The target is a gene transfer agent family protein from Paracoccus.

Target sequence: MLALTMTWPGGEHPFRLALAQLEGLQQKTDAGPEWLLFRLQSGQWLATEIFETLRFGLIGGGMGDSEAARLVGNALDRHPLISFKVPALQVLTAALYGPLDDMPGKQTLASEETPETTPEES

Starting antibody Fv, numbered sequentially along each chain: VH: QVELVQSGAEVKKPGESLKISCKGSGYYSGAGFYGWVRQAPGKGLEWMGIIFPLSGETRYSPSFQGQVTISADKSISTAYLQWSSLKASDTAMYYCARHDLLSGKFGLYYWGQGTLVTVSS VL: DIALTQPASVSGSPGQSITISCTGTSSNIGGLAYVSWYQQHPGKAPKLMIYEDSNRASGVSNRFSGSKSGNTASLTISGLQAEDEADYYCSSLDDSIKTFVFGGGTKLTVL

Predicted structure:
């Protein structure tokens, strides 16, 4: 699975949740990845769920443990917590379903438009 | 585009079993969740439960835990709602619903047309 | 037992504004859960009107607006029209039972 390189409040970095990172994330959040994604989407997410998703994503993207924790912690200190929700959603969605760039509905999902989906596989 | 097509109306007697279906079409039909919603005649919407078809994990509202079985077959993009023994009080319209996973927008955008289940002697 | 509280009915005249309330608890609306609103005409499936507290779904008139404060969400419909006559339901995720809950529904009558 390819890393997702994205721009987020902490900079621009590769993110990836491989099996080891998913297992660590599940242990830290006490949630399987589908339930965690659902919590993030529903508005009932915890700050630790955001922190751990981004931290493990950076580790899976190649960053060392200590550097990842410091980077996410520093970013959270400098920016509103809500600005990290979308980055966390993107990392977790990519891990579960593949890269968003291959998803057919990404180009049409404004509030006044009907959602459109067509399969394209990675 | 995502569509949810439910199985046809059912007329049953108390004590009979029943399994109704909700077939999803569109990208990632095995992703996200399928939800089931009950509406008794003249009454409001009741959330019954959800299934995440990727893992098979289910979560039931307390009133429906042990009363129905929610299942899915991800190979044919279909969720199911099943009773082992129907009661007259199971007479209702049953909807399946999903959110729009790809947009990240949280709301039940997609609804099946409904399956009317009538249970009478 | 865990349900969102809505008035059973509201009414208004064409051109007026009305507000439908939806009150929950700390395990749902009061605990940051997003609120969604659904319109249901007789014999039809529900239709999403408002998602994530205040965002209009695609194709929904700007006469519909949503807001949330504390444990209470509100749907406001301005410039009432006859076609707005329907049942309206609020919904959110409840963290104590780990699934969605609905309000009891509000019948809107346009006089």
């Amino acid at each position: 699975m390819l890393a997702l390189t994205m721009t987020w409040p902490g900079g621009e970095h590769p993110f990836r949740l491989a099996l080891a990172q998913l297992e660590g994330l599940q242990q830290k959040t006490d949630a399987g990845p589908e339930w965690l994604l659902f919590r993030l989407q529903s508005g009932q997410w915890l700050a630790t769920e955001i922190f751990e998703t981004l931290r493990f994503g950076l580790i899976g993207g190649g960053m060392g443990d200590s550097e990842a924790a410091r980077l996410v912690g520093n970013a959270l200190d400098r920016h509103p917590l809500i600005s990290f929700k979308v980055p966390a959603l993107q990392v977790l969605t990519a891990a579960l379903y593949g890269p968003l760039d291959d998803m057919p509905g990404k180009q049409t999902l404004a509030s006044e438009e009907t959602p459109e989906t067509t399969p394209e596989e990675s | 585009q995502v569509e949810l097509v439910q199985s046809g109306a059912e007329v049953k007697k108390p004590g009979e079993s029943l399994k109704i279906s909700c077939k999803g079409s569109g990208y990632y039909s095995g992703a996200g969740f399928y939800g089931w919603v009950r509406q008794a005649p003249g009454k409001g919407l009741e959330w019954m439960g959800i299934i995440f078809p990727l893992s098979g994990e289910t979560r039931y509202s307390p009133s429906f835990q042990g009363q129905v079985t929610i299942s899915a077959d991800k190979s044919i993009s279909t969720a199911y709602l099943q009773w082992s023994s129907l009661k007259a009080s199971d007479t209702a319209m049953y909807y399946c619903a999903r959110h729009d996973l790809l947009s990240g927008k949280f709301g039940l955008y997609y609804w099946g047309q409904g399956t009317l289940v009538t249970v009478s002697s | 037992d865990i349900a969102l509280t809505q008035p059973a009915s509201v009414s208004g005249s064409p051109g007026q504004s009305i507000t439908i309330s939806c009150t929950g608890t700390s395990s749902n609306i009061g605990g940051l859960a997003y609120v969604s609103w659904y319109q249901q005409h007789p014999g039809k499936a529900p239709k999403l009107m408002i998602y994530e507290d205040s965002n209009r779904a695609s194709g929904v008139s700007n006469r519909f607006s949503g807001s949330k404060s504390g444990n209470t969400a509100s749907l406001t419909i301005s410039g009432l029209q006859a076609e707005d006559e329907a049942d309206y339901y609020c919904s959110s995720l409840d963290d104590s039972i780990k699934t969605f809950v609905f309000g009891g529904g509000t019948k809107l009558t346009v006089l």

All structures and effects described here are computed predictions of the binding interface, not measurements.

## Candidate 1

What does VL p.Ala33His/p.Tyr34Phe/p.Asp95Asn do to the starting design?

It is predicted to be harmless, and the start remains the working design. VL Phe34 loses the tyrosine's contacts with target Gln41 and Lys85, while VL Asn95 reduces a salt bridge with target Arg39 to a hydrogen bond. VL His33 still meets target Gln44. New contacts from VH Leu101 in the shifted pose may compensate.

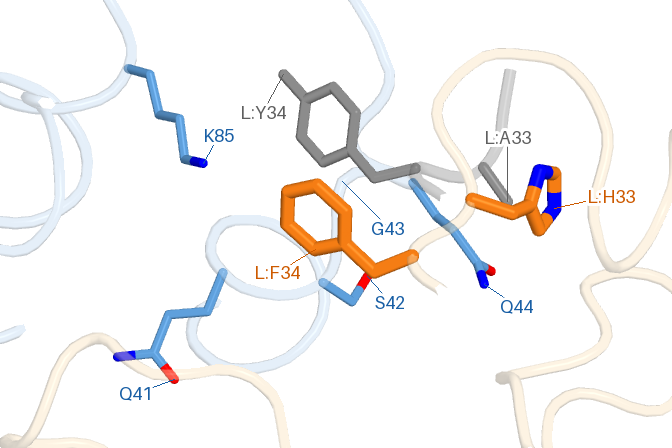
VL p.Ala33His/p.Tyr34Phe is shown with old side chains gray, new ones orange, and target Gln41 to Gln44 and Lys85 blue. Each close-up shows one of several predicted models, with close polar atoms joined by dashes; a bond that most other predictions lack is treated as absent in the text.

## Candidate 2

How does VH p.Tyr27Phe/p.Phe52Val with VL p.Lys98Ile fare?

It is predicted to impair binding severely and is dropped. In the working design, VH Phe52 rests against target Glu34, Trp35 and Phe38, VL Lys98 touches target Trp35, and VH Tyr27 grazes target Met103. Valine may be too small to replace the ring, but no reliable pose emerges to test this.

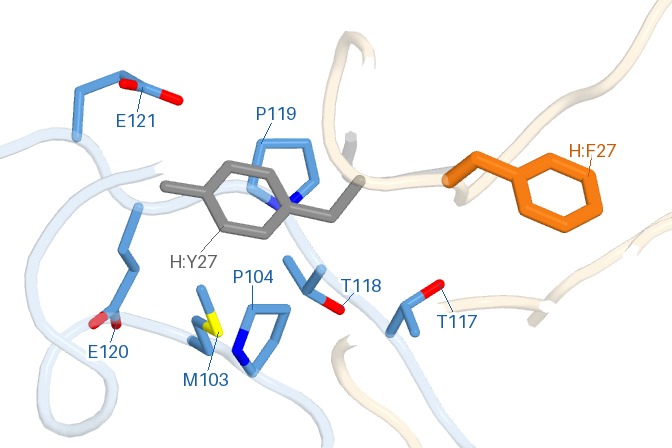
VH p.Tyr27Phe is overlaid on the earlier pose near target Met103 and Pro104.

## Candidate 3

What follows from VH p.Asp100Glu with VL p.Tyr34Asn?

Predicted binding hardly changes, so the working design stays. VL Asn34 gives up target Gly43 and Lys85, but keeps the backbone hydrogen bond with target Ser42 and bonds to the backbone of target Gln41. A ring seems dispensable here. Neither acid at VH position 100 steadily contacts the target.

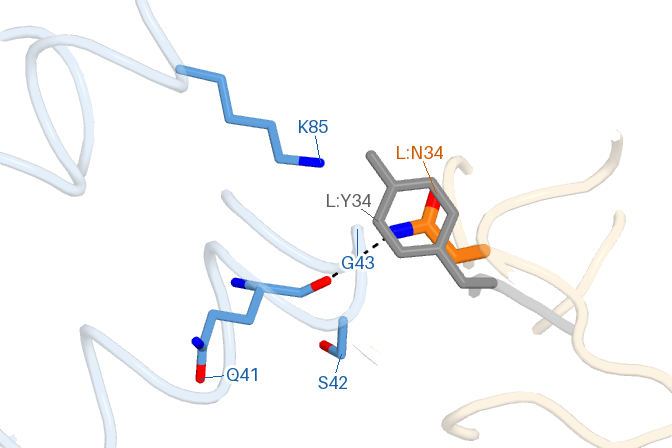
VL p.Tyr34Asn appears with target Gln41, Ser42, Gly43 and Lys85.

## Candidate 4

What is the effect of VH p.Leu54Ser with VL p.Ala57Pro/p.Leu93Phe?

The set is expected to hurt and is not kept. Beforehand, VH Leu54 lies against target Glu34 and Tyr97, VL Leu93 against target Phe38 and Ser42, and VL Ala57 makes no steady contact. Serine might lose packing and phenylalanine might crowd the site, but the new pose is too uncertain to tell.

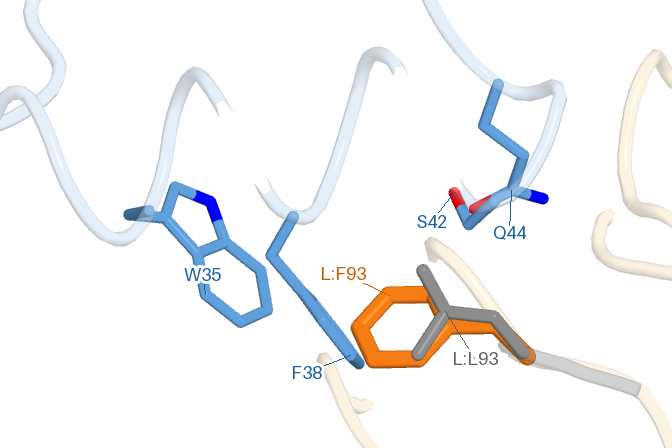
VL p.Leu93Phe is overlaid on the earlier pose beside target Trp35, Phe38, Ser42 and Gln44.

## Candidate 5

How does the complex respond to VL p.Leu32Gly/p.Tyr34Ser?

The pair is predicted to stabilize it and enters the working design. Of the tyrosine's contacts, VL Ser34 retains only the backbone bond with target Ser42. VL Gly32, like the leucine, merely brushes the target. The pose shifts, bringing VH His99 onto target Phe38 and VH Leu101 onto target Leu37, while VH Phe52 leaves target Phe38. A slimmer, more flexible CDR-L1 may permit this reseating, though neither substitution is isolated.

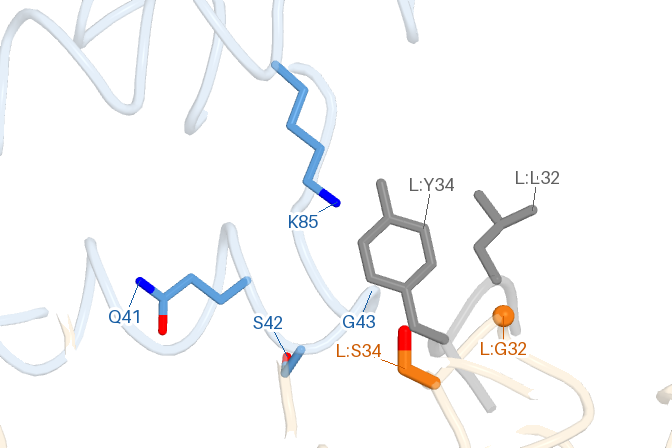
VL p.Leu32Gly/p.Tyr34Ser is drawn with target Gln41, Ser42, Gly43 and Lys85.

## Candidate 6

What happens with VH p.Phe52Lys and VL p.Lys98Phe?

They are predicted to be very harmful and are discarded. No dependable pose results. VH Phe52 otherwise covers target Glu34 and Trp35, and a flexible, charged lysine may replace that flat surface poorly. Removing VL Lys98 should ease repulsion from target Arg39, yet any such benefit is outweighed. Candidate 2 also changes both positions, so either could be responsible.

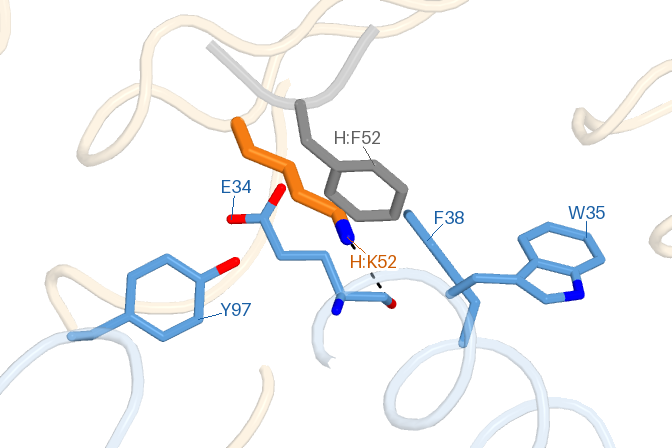
VH p.Phe52Lys is shown with target Glu34, Trp35, Phe38 and Tyr97.

## Candidate 7

Where does VH p.Phe33Met with VL p.Ser34Tyr/p.Phe100Leu lead?

It is predicted to improve binding greatly and becomes the working design. VL Tyr34 again lies along target Gln41, Ser42 and Gly43 and hydrogen-bonds to target Lys85. VH Met33 and VL Leu100 both keep contact with target Phe38, which VH Ile50 and VH Phe52 now rejoin. Pliable aliphatic chains may fit around that ring better than phenylalanines, but the gain belongs to the three substitutions together.

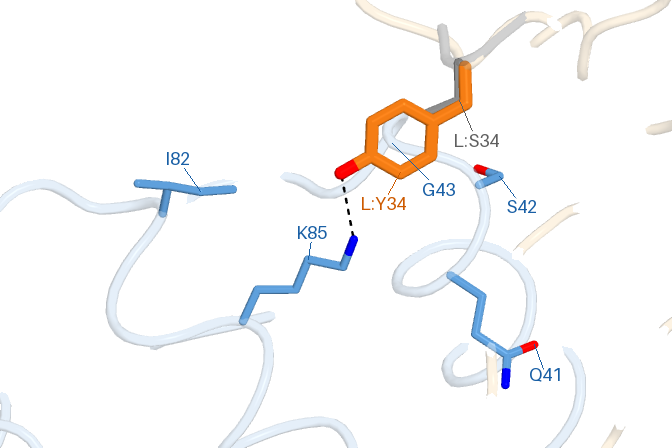
VL p.Ser34Tyr appears near target Gln41, Ser42, Gly43 and Lys85, with the old binder overlaid on the new pose.

## Candidate 8

What comes of VH p.Ser55Asp with VL p.Ala33Ser/p.Asp95Thr?

This set is predicted to destabilize the complex strongly and is rejected. VH Ser55 hydrogen-bonds to target Glu34, whereas aspartate sets one negative charge beside another. VL Thr95 touches target Gln44 but forfeits the salt bridge with target Arg39. Together these charge changes probably outweigh the new hydrogen bond from VL Ser33 to target Gln44.

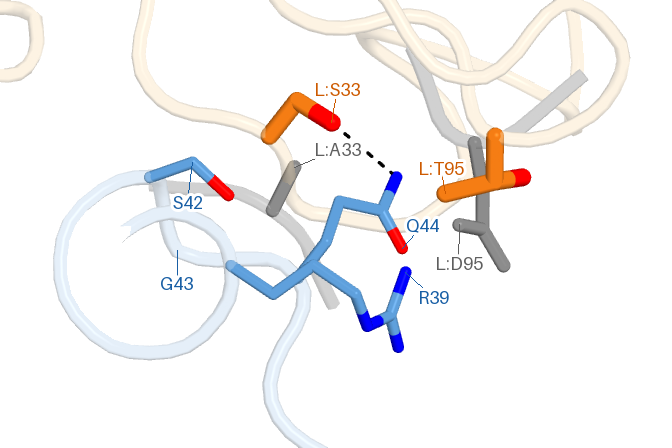
VL p.Ala33Ser/p.Asp95Thr is drawn with target Arg39, Ser42, Gly43 and Gln44.

## Candidate 9

How does VH p.Ser29Phe/p.Gly104Gln compare with the working design?

It is expected to help, and both substitutions are carried forward. Their own contacts explain little: VH position 29 has no steady partner before or after, and VH Gln104 skims target Val86 and Leu89 where glycine skims target Gln41. The benefit may be indirect, since in the shifted pose VH His99 hydrogen-bonds to target Gln41 and VH Leu101 settles against target Leu37 and Phe38.

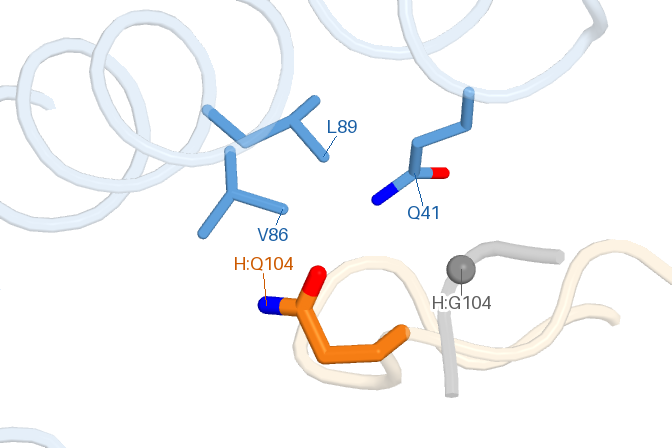
VH p.Gly104Gln is shown with target Gln41, Val86 and Leu89.

## Candidate 10

What does VH p.Tyr110Phe with VL p.Ala33Gln do?

The pair is predicted to impair binding and is set aside. VH Phe110 exchanges a faint touch on target Pro115 for packing against target Leu109. VL Gln33 still meets target Gln44, but backbone hydrogen bonds from VL Ser27 to that residue and from VH Ser103 to target Gln41 disappear, which may account for the decline.

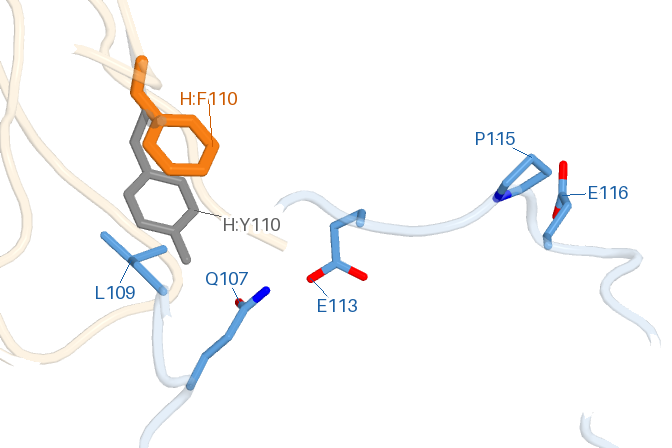
VH p.Tyr110Phe appears with target Leu109, Glu113 and Pro115.

## Candidate 11

How do VH p.Lys105Tyr and VL p.Glu52Arg affect the interface?

Their predicted effect is neutral, and neither is adopted. VH Tyr105 leans on target Thr114, abandoning the lysine's contacts with target Glu112. VL position 52, previously just grazing target Lys85, now forms a salt bridge with target Glu112. One attachment to that residue may simply replace another.

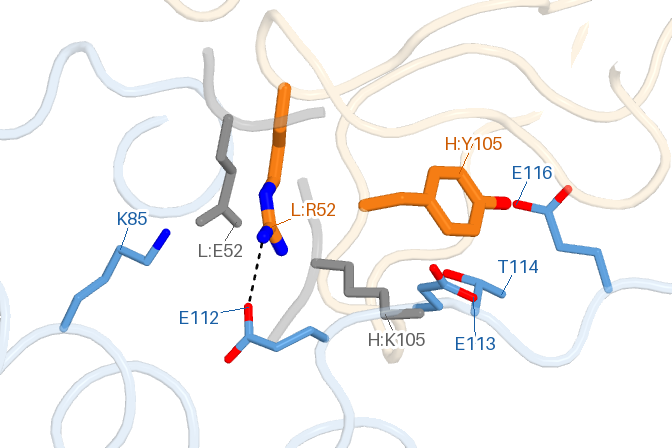
VH p.Lys105Tyr and VL p.Glu52Arg are drawn with target Lys85, Glu112 and Thr114.

## Candidate 12

What results from VH p.Ser103Asp/p.Tyr109Phe?

It is expected neither to help nor to hurt, leaving the working design unchanged. VH position 103 bonds to target Gln41 through its backbone, which plausibly lets the side chain vary. VH Phe109 loses the tyrosine's contact with target Thr114, apparently at little cost.

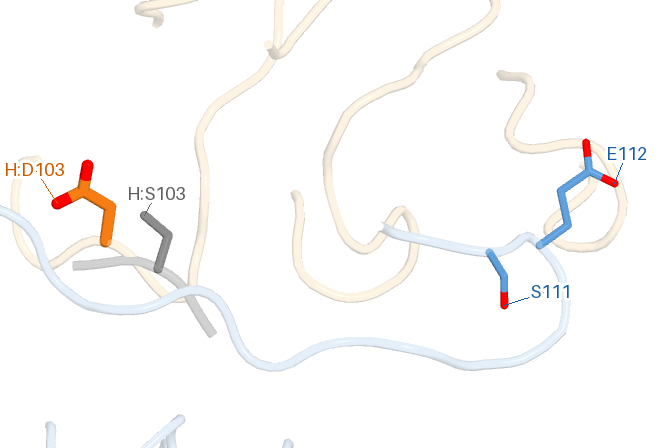
VH p.Ser103Asp is shown with target Ser111 and Glu112.

## Candidate 13

How does VH p.Tyr28Arg/p.Lys105Tyr perform?

Modelled binding stays about level, so the pair is not retained. VH Arg28 keeps contact with target Met103 and trades packing against target Lys106 for a hydrogen bond to the backbone of target Tyr97. VH position 105 moves from target Glu112 to Pro115. The target's C-terminal stretch seems to accept several arrangements.

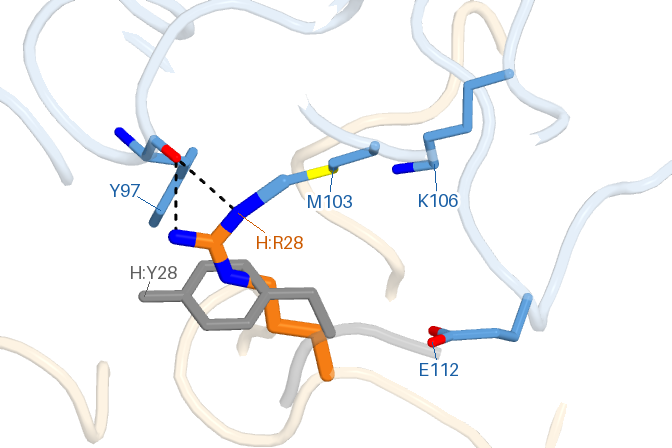
VH p.Tyr28Arg appears with target Tyr97, Met103, Lys106 and Glu112.

## Candidate 14

What is the outcome of VH p.Phe106Tyr with VL p.Ser27Asn?

The combination is predicted to be harmful and is dropped. Both positions keep their partners: target Phe38, Gln41 and Ser42 for VH Tyr106, and target Gln44 for VL Asn27. Elsewhere, VL Leu93 loses target Trp35 and VH Leu102 loses target Lys106. Burying an added hydroxyl could be costly, but the contacts do not settle the cause.

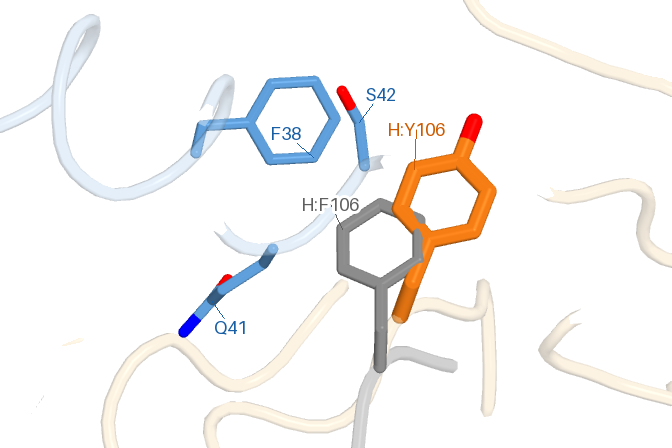
VH p.Phe106Tyr is drawn with target Phe38, Gln41 and Ser42.

## Candidate 15

What follows from VL p.Gly31Arg/p.Ile97Leu?

It is predicted to be harmless, and the working design stands. Where glycine only brushes the target, VL Arg31 hydrogen-bonds to target Gln44 but also brings positive charge near target Arg39, so the two effects may cancel. VL position 97 has no lasting contact in either form.

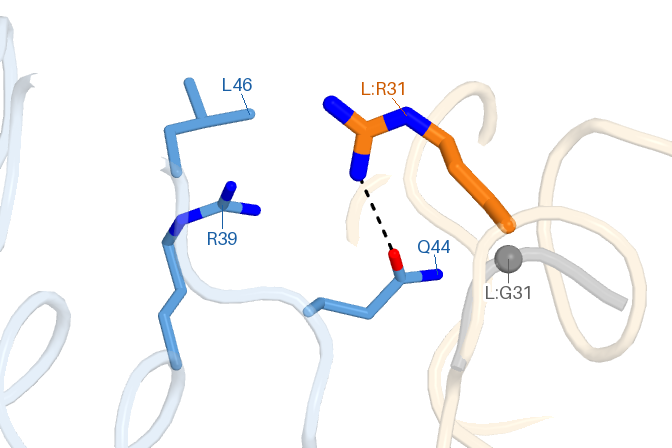
VL p.Gly31Arg is shown with target Arg39, Gln44 and Leu46.

## Candidate 16

How does the complex respond to VL p.Gly32Thr/p.Ala33Thr?

Its predicted stability is much the same, and the threonines are not kept. VL Thr32 replaces glycine's glancing contacts with a hydrogen bond to the backbone of target Gly43 and packing against target Trp45. VL Thr33 adds a hydrogen bond to target Gln44. Such bonds may only repay the cost of displacing water.

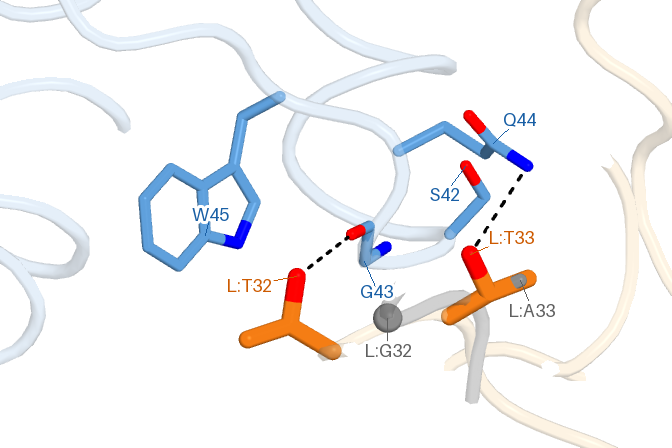
VL p.Gly32Thr/p.Ala33Thr appears with target Ser42, Gly43, Gln44 and Trp45.

## Candidate 17

What happens with VH p.Met33Phe and VL p.Thr99Ser?

They are expected to hurt and are not adopted. VH Phe33 still meets target Phe38, but the pose shifts: VH His99 leaves that ring, VH Leu101 leaves target Leu37, and VH Glu57 nears the like-charged target Glu34. VL Ser99 loses only a faint touch on target Trp35. Together with candidate 7, this suggests methionine suits VH position 33, although neither comparison isolates it.

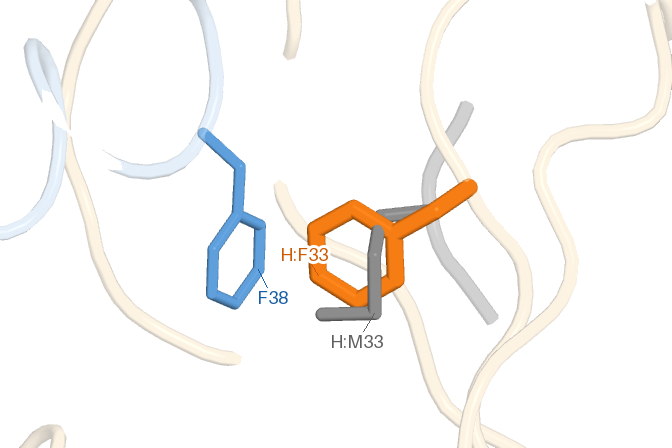
VH p.Met33Phe is drawn with target Phe38.

## The resulting design

Candidate 9 is the best overall and is predicted to bind far better than the start, with a confidently modelled interface. It carries VH p.Ser29Phe/p.Phe33Met/p.Gly104Gln and VL p.Leu32Gly/p.Phe100Leu, with VL position 34 back at tyrosine.

Its sequence: VH: QVELVQSGAEVKKPGESLKISCKGSGYYFGAGMYGWVRQAPGKGLEWMGIIFPLSGETRYSPSFQGQVTISADKSISTAYLQWSSLKASDTAMYYCARHDLLSQKFGLYYWGQGTLVTVSS VL: DIALTQPASVSGSPGQSITISCTGTSSNIGGGAYVSWYQQHPGKAPKLMIYEDSNRASGVSNRFSGSKSGNTASLTISGLQAEDEADYYCSSLDDSIKTLVFGGGTKLTVL

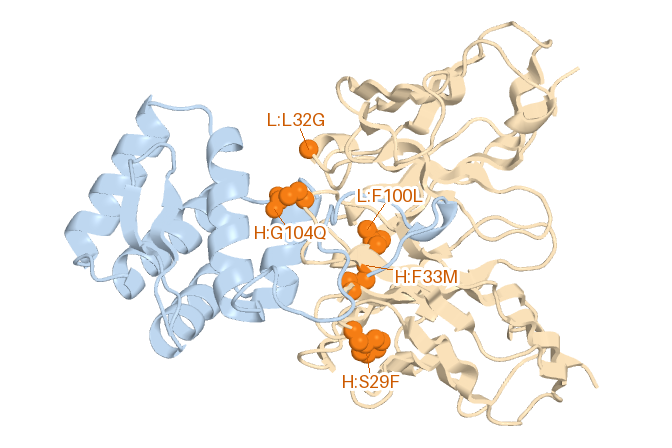
The whole complex shows the target in pale blue, the binder in pale orange, and side chains that differ from the start as orange spheres.

## What this target wants

The predictions favor a hydrophobic cradle around target Trp35, Leu37 and Phe38. It combines rings at VH Phe52 and VH Phe106 with aliphatic chains at VH Met33, VH Leu101, VL Leu93 and VL Leu100. Because the substitutions come in groups, each preference is an inference.

Around this core they favor matched polar partners: small, neutral VH Ser55 for target Glu34, acidic VL Asp95 for target Arg39, and backbone hydrogen bonds to target Gln41, Ser42 and Gln44. VL Tyr34 also reaches target Lys85, though other residues are tolerated there. Contacts from VH positions 28, 105 and 109 to the target's C-terminal stretch appear adaptable, and extra hydrogen bonds from CDR-L1 bring no evident gain.

The predictions argue against combinations that put an acid beside target Glu34 and remove the salt bridge to target Arg39, replace VH Phe52 and VL Lys98 together, or add bulk or a hydroxyl around target Phe38.